Engineer: What is the target, and where is the site?

Analyst: It is an XRE family transcriptional regulator from a Candidatus Saccharibacteria bacterium, possibly just one domain of it. The site is a mostly helical surface mixing charged and nonpolar side chains. Every structure and binding outcome here is computed rather than measured.

Engineer: The target sequence is: MNEAKLRKSIGSNLQKARKAKRLTQREVAEAVGLTTNYYATLEQGAAIASVETLYAVFKFLGVKASSIFPDRA

The starting binder, an antibody Fv, is: VH: EVQLLESGGGLVQPGGSLRLSCAASGFTFRIFAMSWVRQAPGKGLEWVSAISYEGDETYYADSVKGRFTISRDNSKNTLYLQMNSLRAEDTAVYYCVKLAGYIVPDFGTYIDSWGRGTTVTVSS VL: QSVLTQPPSVSEAPGQRVTIACSGSSSKIGSSSKSWYQQLPGKAPTLLIYYNDQRPSGVSDRFSGSKSGTSASLAISGLQSEDEADYYCAAFDSDSLRTVFGGGTKVTVL

Predicted starting complex, target first:
């Protein structure tokens, strides 16, 4: 899997987790201290997030890294 | 502007019950964890209880476990504290507080906003 | 067990600098980032410092925070009569959403 495909896979799984909780992109961004635009670019796979940023988003959405990354079992 | 408005305090006898409410406005209530902090007359601040943003995880100080229940109604932007089996040592000003901050190593949550407080007096 | 210890009071003359120590053990609570709250007489507390040294918008730069190991400190420079208040340090237990407060420090302006 190349880097761009990995970013899109992560973004898609973040979107699924967010929608499962019935949250808007704005609400997730507000909760973890990001701008809405930056969070939207994470869901689109257009930006690379720091480990700290991903951890905050994963923790807020209540999901494990294995359920977000492409090789989930 | 964040506003937290507590109500429901009053004078009650030992063994009695009160329900505190906190009306929240000026922020997206349903995405922030909330907490109650109290202050006995002339004393310091004491954490009482906290609740996750979805309301599915609740935590209590040992001094109130089994007697107090924290809850929230995200459709009404309201935090609650049901206080049962009240004791003289529960006499305090009760503050509704909004929690903020990252949940990562070396960065913690902090209280970004406090209500004005509501007074609970437990006396014979 | 982690307890946050503050001096019960400090005093200084107007215009001077006062510091307030907040000491914890080397436990998780003692090593966590600290926040500081100001409580003016008869008022609710307000946030003064978060993440050891960050000031929210509207808080004067006369207030500064620092942390070294398990010891945190709040400093007030250019001390003014309106700074007479109780000051609380706090840490957060991320596992239980619990806030641990220090005992508070009364600042008196001589």
């Amino acid at each position: 899997m190349n880097e761009a495909k990995l970013r899109k896979s992560i973004g898609s799984n973040l979107q699924k987790a967010r929608k499962a909780k019935r949250l808007t992109q704005r609400e997730v961004a507000e909760a973890v201290g990001l701008t809405t635009n930056y969070y939207a670019t994470l869901e689109q796979g257009a930006a690379i997030a720091s480990v700290e940023t991903l951890y905050a988003v994963f923790k807020f959405l209540g999901v494990k890294a294995s359920s977000i990354f492409p090789d989930r079992a | 502007e964040v506003q937290l408005l507590e109500s429901g305090g009053g004078l009650v006898q030992p063994g009695g019950s009160l329900r505190l409410s906190c009306a929240a406005s000026g922020f997206t209530f349903r995405i922030f964890a909330m907490s109650w902090v109290r202050q006995a007359p002339g004393k310091g601040l004491e954490w009482v209880s906290a609740i996750s943003y979805e309301g599915d995880e609740t935590y209590y100080a040992d001094s109130v476990k089994g007697r107090f229940t924290i809850s929230r109604d995200n459709s009404k932007n309201t935090l609650y504290l049901q206080m049962n089996s009240l004791r003289a040592e529960d006499t305090a000003v009760y503050y509704c507080v909004k929690l903020a901050g990252y949940i990562v190593p070396d960065f913690g949550t902090y209280i970004d906003s406090w209500g004005r407080g509501t007074t609970v007096t437990v006396s014979s | 067990q982690s307890v946050l210890t503050q001096p019960p009071s400090v005093s200084e003359a107007p215009g001077q600098r006062v510091t307030i120590a907040c000491s914890g053990s080397s436990s998780k609570i003692g090593s966590s980032s600290k926040s500081w709250y100001q409580q003016l007489p008869g008022k609710a507390p307000t946030l003064l410092i978060y993440y050891n040294d960050q000031r929210p918008s509207g808080v004067s730069d006369r207030f500064s925070g620092s942390k070294s190991g398990t010891s945190a400190s709040l400093a007030i420079s250019g001390l003014q009569s309106e700074d007479e208040a109780d000051y609380y340090c706090a840490a957060f237990d991320s596992d239980s959403l619990r806030t641990v407060f220090g005992g508070g420090t009364k600042v008196t302006v001589l």

How do they meet?

Analyst: Numbering runs sequentially along each chain. H: and L: mark the antibody's heavy and light chains, and unprefixed residues are the target's. In CDR-H1, H:Thr28, H:Arg30, H:Ile31 and H:Phe32 cover Glu27, Glu30 and Ala31. In CDR-H2, H:Tyr53 meets Phe60 and H:Glu54 pairs with Lys21. CDR-H3 reaches Tyr55, Ala56 and Lys59. Each design is built on the incumbent, the best so far, and compared with it.

Engineer: Does the binder attach better after H:phenylalanine 107 to leucine?

Analyst: No, it is predicted to attach about as before. Neither side chain makes lasting contact with the target from this CDR-H3 position. The starting design remains the incumbent.

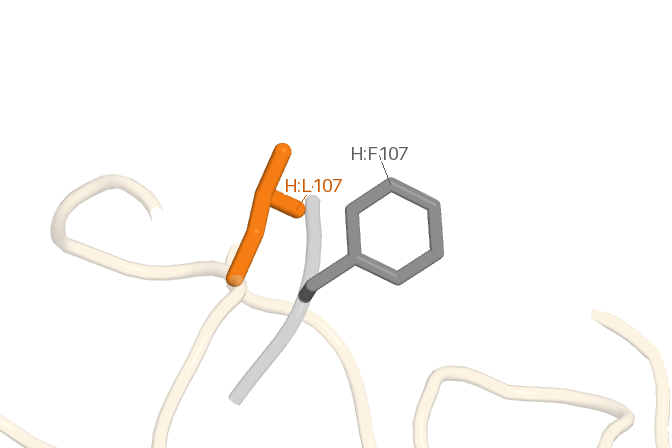
H:Phe107 to leucine, with no target residue near enough to draw; close-ups show old side chains in gray, new ones in orange and target residues in blue. Only one of the repeated predictions is pictured each time, with dashes for its possible hydrogen bonds; the description keeps to bonds found in a majority of the models.

Engineer: Does it stick better with H:isoleucine 31 to valine, H:glycine 101 to valine and H:phenylalanine 107 to leucine?

Analyst: Yes, predicted binding improves, and this becomes the incumbent. H:Val31 keeps Ala31 and Phe60 but lets go of Glu27 and Glu30. H:Val101 rests against Ala31 and Val32, where glycine made no regular contact. H:Thr28 gains hydrogen bonds to Arg26 and, through its backbone, Glu30. Since the leucine alone changes little, the valines probably help by fitting this nonpolar patch, though their shares are unknown.

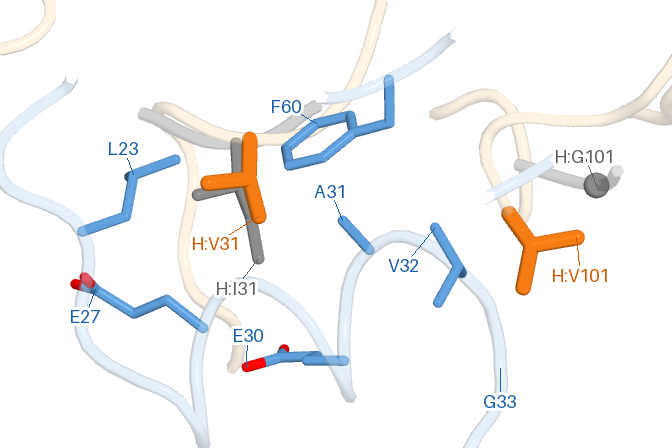
H:Ile31 and H:Gly101 to valine, with target residues including Ala31, Val32 and Phe60.

Engineer: What happens with H:threonine 28 to lysine, H:valine 104 to leucine and H:proline 105 to threonine?

Analyst: Predicted binding falls sharply, and no reliable bound arrangement emerges. H:Thr28 had hydrogen-bonded to Arg26 and Glu30, H:Val104 grazed Glu52 and Tyr55, and H:Pro105 lay against Tyr55. Losing the threonine's hydroxyl or the proline's rigidity could each matter.

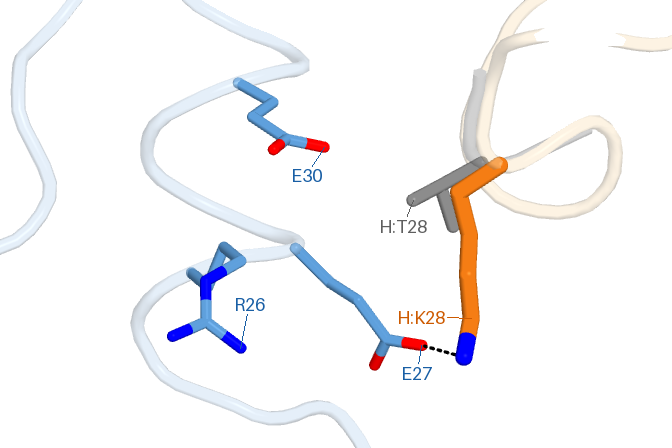
H:Thr28 to lysine, with Arg26, Glu27 and Glu30.

Engineer: Imagine H:threonine 28 to tyrosine, H:phenylalanine 32 to glutamine and H:proline 105 to isoleucine. How does affinity compare?

Analyst: Expected affinity is far lower, with no dependable placement on the target. Besides changing that threonine and proline, this design removes the ring lying against Glu30 and Ala31. No single substitution can be blamed.

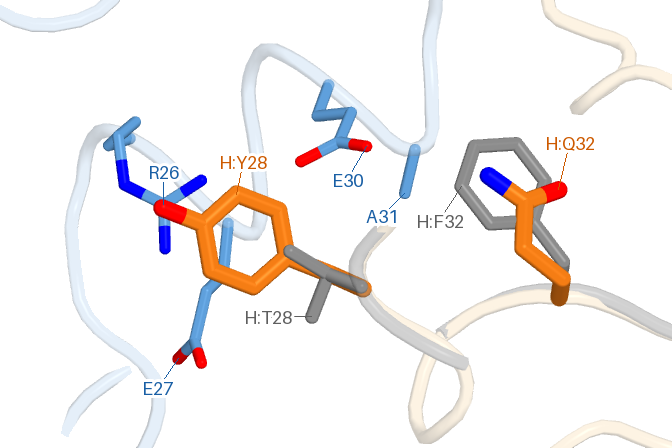
H:Thr28 to tyrosine and H:Phe32 to glutamine, overlaid on the earlier pose, with Arg26, Glu27, Glu30 and Ala31.

Engineer: Is attachment better after H:phenylalanine 27 to histidine, H:tyrosine 53 to methionine and H:tyrosine 102 to arginine?

Analyst: No, it is predicted to attach far less well, and its position is uncertain. H:Phe27 only brushed Glu30, but H:Tyr53 lay on Phe60 and hydrogen-bonded to its backbone, while H:Tyr102 leaned on Lys59. An arginine there might repel the lysine.

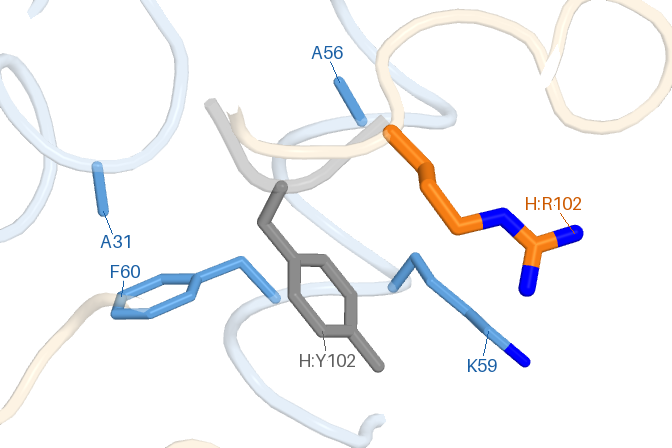
H:Tyr102 to arginine, with Ala31, Ala56, Lys59 and Phe60.

Engineer: Do H:tyrosine 53 to phenylalanine and H:tyrosine 102 to leucine make it stick better?

Analyst: No, modelled binding is much worse. H:Phe53 still touches Phe60 and H:Leu102 still touches Lys59, but the hydrogen bond to the Phe60 backbone disappears with the hydroxyl. That loss, or the missing ring at H:102, may be responsible.

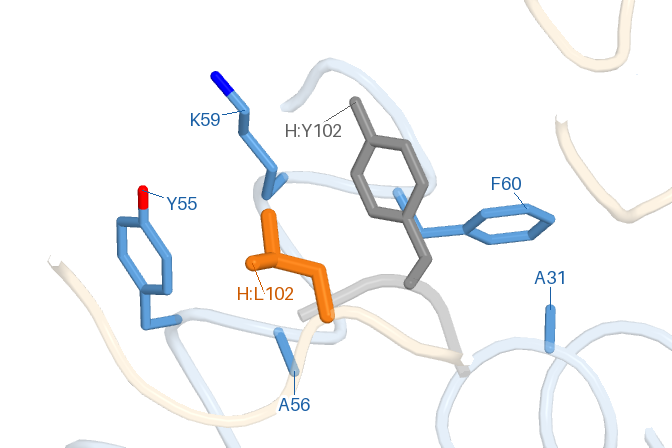
H:Tyr102 to leucine, with target residues including Lys59 and Phe60.

Engineer: What follows from H:phenylalanine 27 to threonine, H:phenylalanine 32 to tyrosine and H:tyrosine 53 to phenylalanine?

Analyst: Computed binding drops steeply, leaving no trustworthy pose. The hydroxyl at H:53 is again missing, a new one may crowd Glu30 and Ala31, and H:Phe27 may have supported its loop. These possibilities cannot be separated.

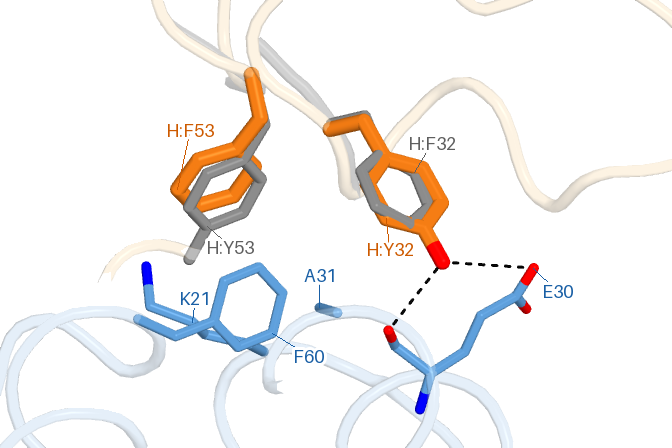
H:Phe32 to tyrosine and H:Tyr53 to phenylalanine, with Lys21, Glu30, Ala31 and Phe60.

Engineer: How would affinity compare with H:tyrosine 102 to glutamate and H:proline 105 to phenylalanine?

Analyst: It is predicted to be much lower, without a settled binding position. The original residues lay against Lys59 and Tyr55. Glutamate could in principle pair with the lysine, but any benefit seems outweighed by losing the tyrosine ring, the proline or both.

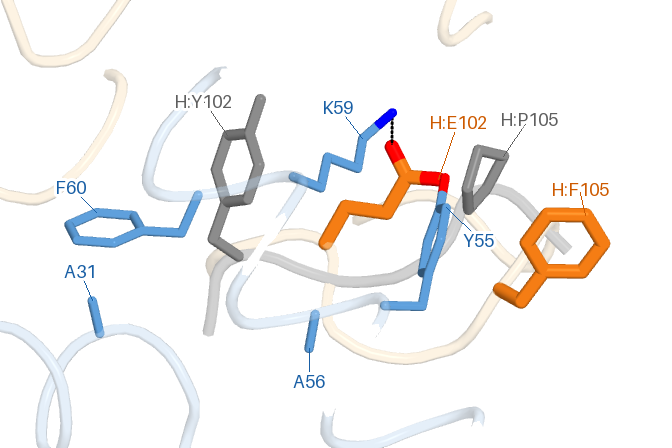
H:Tyr102 to glutamate and H:Pro105 to phenylalanine, with target residues including Tyr55 and Lys59.

Engineer: Does it attach better after H:phenylalanine 32 to serine?

Analyst: No, predicted attachment is far weaker. Serine fails to maintain the ring's contacts with Glu30 and Ala31. H:Ile103 picks up Gly33 and H:Pro105 picks up Glu52, without compensating. This lone substitution suggests that the phenylalanine's packing matters.

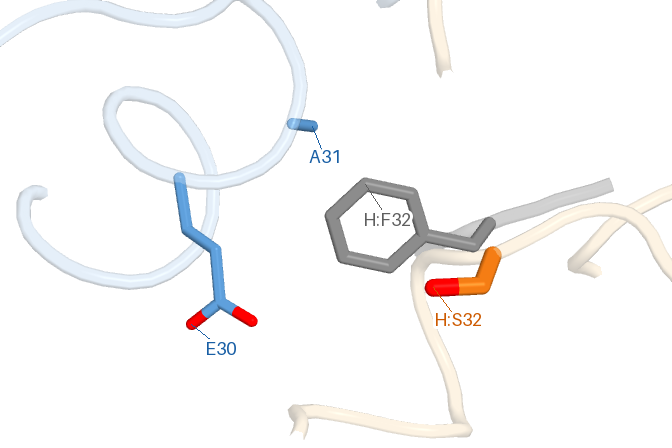
H:Phe32 to serine, with Glu30 and Ala31.

Engineer: Does H:alanine 100 to glycine make it stick better?

Analyst: Yes, predicted binding improves, giving a new incumbent. Neither residue holds a contact with the target, but neighbouring H:Val101 now also reaches Gly33. Glycine's backbone freedom may let CDR-H3 settle more closely.

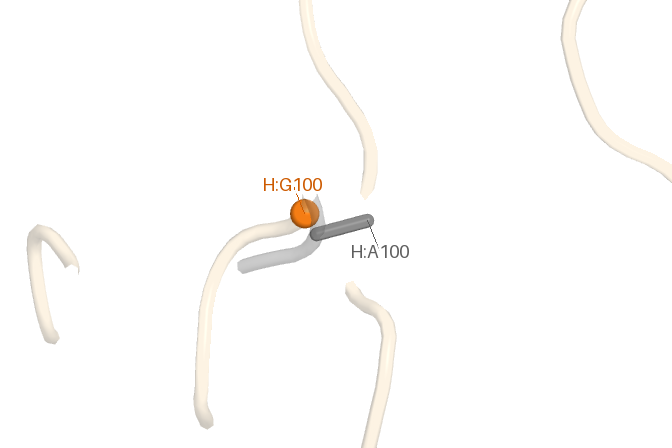
H:Ala100 to glycine, with no target residue near enough to draw.

Engineer: What happens with H:threonine 28 to asparagine, H:valine 31 to glutamine and H:valine 101 to glutamate?

Analyst: Modelled binding decreases greatly, and no convincing complex forms. Between them, the valines had covered Ala31, Val32, Gly33 and Phe60, where polar groups would probably shed water without finding good partners. Asparagine may also fail to reproduce the threonine's bonding to Glu30.

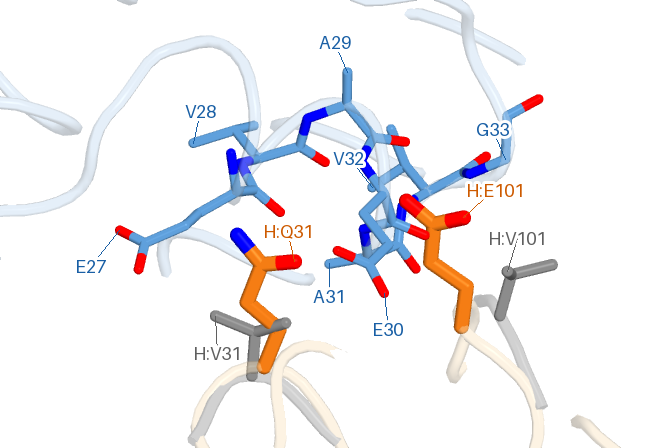
H:Val101 to glutamate and H:Val31 to glutamine, overlaid on the earlier pose, with the target stretch from Glu27 to Gly33.

Engineer: Imagine only L:serine 94 to glutamate. How does affinity compare?

Analyst: Predicted affinity is roughly unchanged, so the serine stays. From CDR-L3, glutamate forms a salt bridge with Lys59, where serine had no consistent contact. The attraction perhaps only repays the cost of drawing both charges away from water.

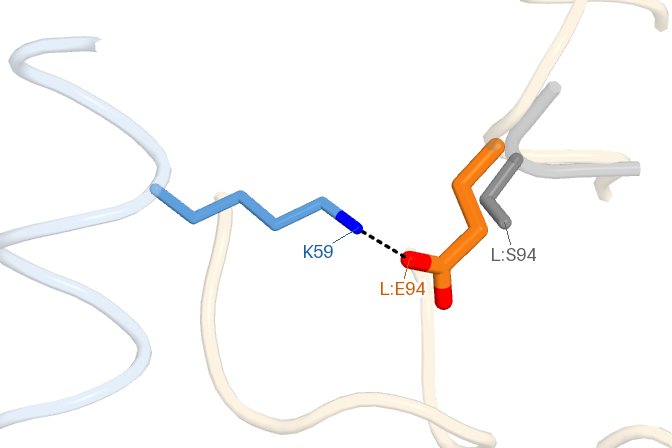
L:Ser94 to glutamate, with Lys59.

Engineer: Is attachment better after H:arginine 30 to serine and H:tyrosine 102 to arginine?

Analyst: No, it is expected to attach much less well. H:Arg30 had a salt bridge with Glu27 and a hydrogen bond to the Arg22 backbone, whereas serine merely skims Glu27. H:Arg102 puts positive charge beside Lys59, and H:Val101 loses Gly33. Both substitutions plausibly hurt.

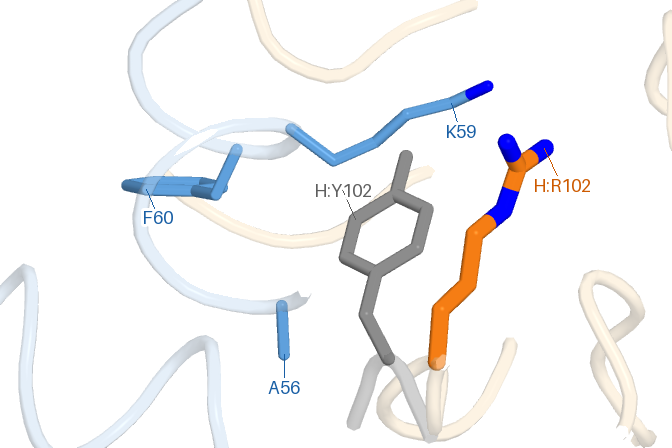
H:Tyr102 to arginine, with Ala56, Lys59 and Phe60.

Engineer: Does H:tyrosine 53 to lysine make it stick better?

Analyst: No, predicted binding is far worse. Lysine keeps both the packing and the backbone hydrogen bond at Phe60, and only the H:Val101 contact with Gly33 goes, so contacts explain little. Considering methionine and phenylalanine too, the position may need ring and hydroxyl together. Positive charge near Lys21 could also be unfavourable.

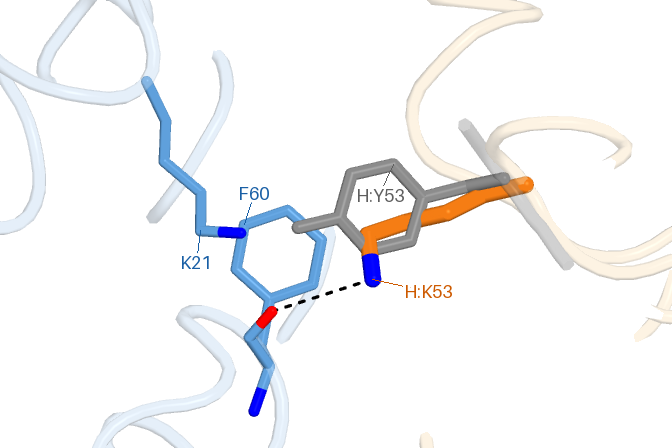
H:Tyr53 to lysine, with Lys21 and Phe60.

Engineer: What follows from H:phenylalanine 27 to threonine, H:threonine 28 to tyrosine and H:valine 104 to asparagine?

Analyst: Computed binding falls heavily, with no credible docking position. H:Phe27 had grazed Glu30, H:Thr28 had bonded to it, and H:Val104 had rested on Glu52. Tyrosine may be too bulky for the threonine's place, but the other substitutions could contribute.

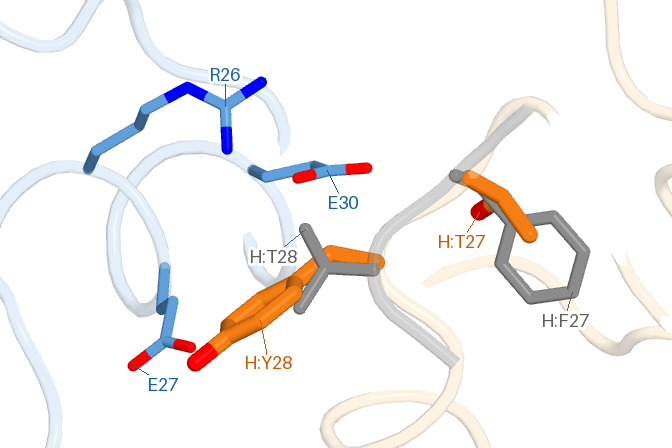
H:Thr28 to tyrosine and H:Phe27 to threonine, overlaid on the earlier pose, with Arg26, Glu27 and Glu30.

Engineer: How would affinity compare with H:isoleucine 103 to glycine and H:threonine 109 to lysine?

Analyst: Predicted affinity is higher, and this becomes the incumbent. Neither old residue had a stable contact; H:Gly103 now just brushes Ala56, while H:Lys109 still has none. H:Tyr102 gains a backbone-to-backbone hydrogen bond with Ala31 and packs against Val32, as H:Val101 gives up Ala31 and Gly33. The loop seems to reseat, though neither substitution is tested alone.

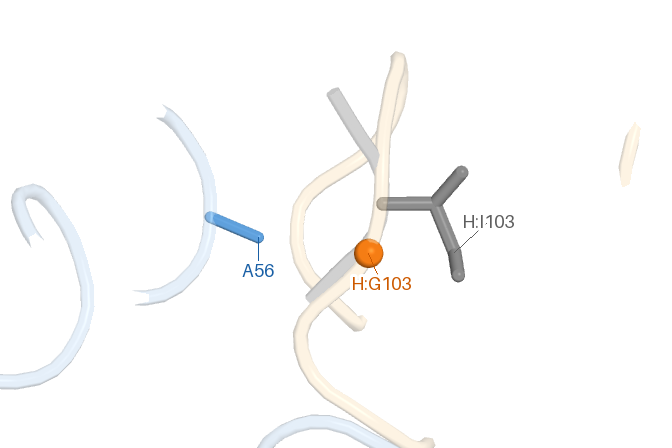
H:Ile103 to glycine, with Ala56.

Engineer: Which design is best overall?

Analyst: That last one, with a confidently modelled interface and far better predicted binding than the start. It carries H:Val31, H:Gly100, H:Val101, H:Gly103, H:Leu107 and H:Lys109.

Its sequence is: VH: EVQLLESGGGLVQPGGSLRLSCAASGFTFRVFAMSWVRQAPGKGLEWVSAISYEGDETYYADSVKGRFTISRDNSKNTLYLQMNSLRAEDTAVYYCVKLGVYGVPDLGKYIDSWGRGTTVTVSS VL: QSVLTQPPSVSEAPGQRVTIACSGSSSKIGSSSKSWYQQLPGKAPTLLIYYNDQRPSGVSDRFSGSKSGTSASLAISGLQSEDEADYYCAAFDSDSLRTVFGGGTKVTVL

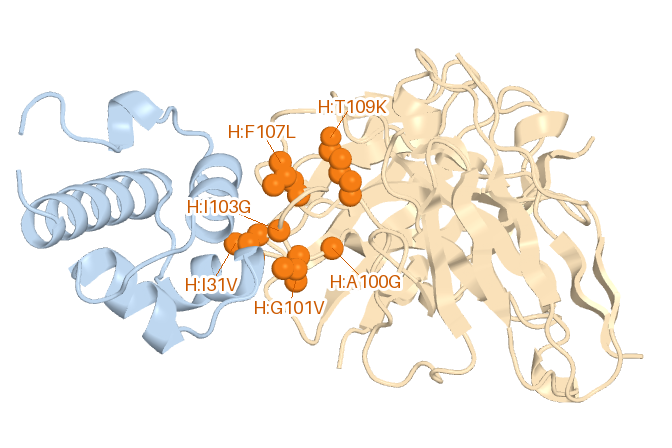
The whole final complex, with the target pale blue, the binder pale orange and side chains that differ from the start as orange spheres.

Engineer: What does this target want from a binder?

Analyst: The predictions favor nonpolar cover over Ala31, Val32 and Phe60, from small valines at H:31 and H:101 and rings at H:32 and H:102. Around that, they favor matched polar partners: H:Thr28 for Arg26 and Glu30, H:Arg30 for Glu27 and the Arg22 backbone, H:Tyr53 for the Phe60 backbone, and H:Glu54 for Lys21. H:Val104 and H:Leu107 add packing around Tyr55, and glycines at H:100 and H:103 appear to help CDR-H3 fit.

The clearest things to avoid are serine at H:32 and lysine at H:53, each costly alone. Designs that replace H:Thr28, H:Tyr102 or H:Pro105, or make the valines polar, also fare badly, though only in combinations. Positive charge beside Lys59 looks unfavourable, yet adding a salt bridge to it brings no clear predicted gain.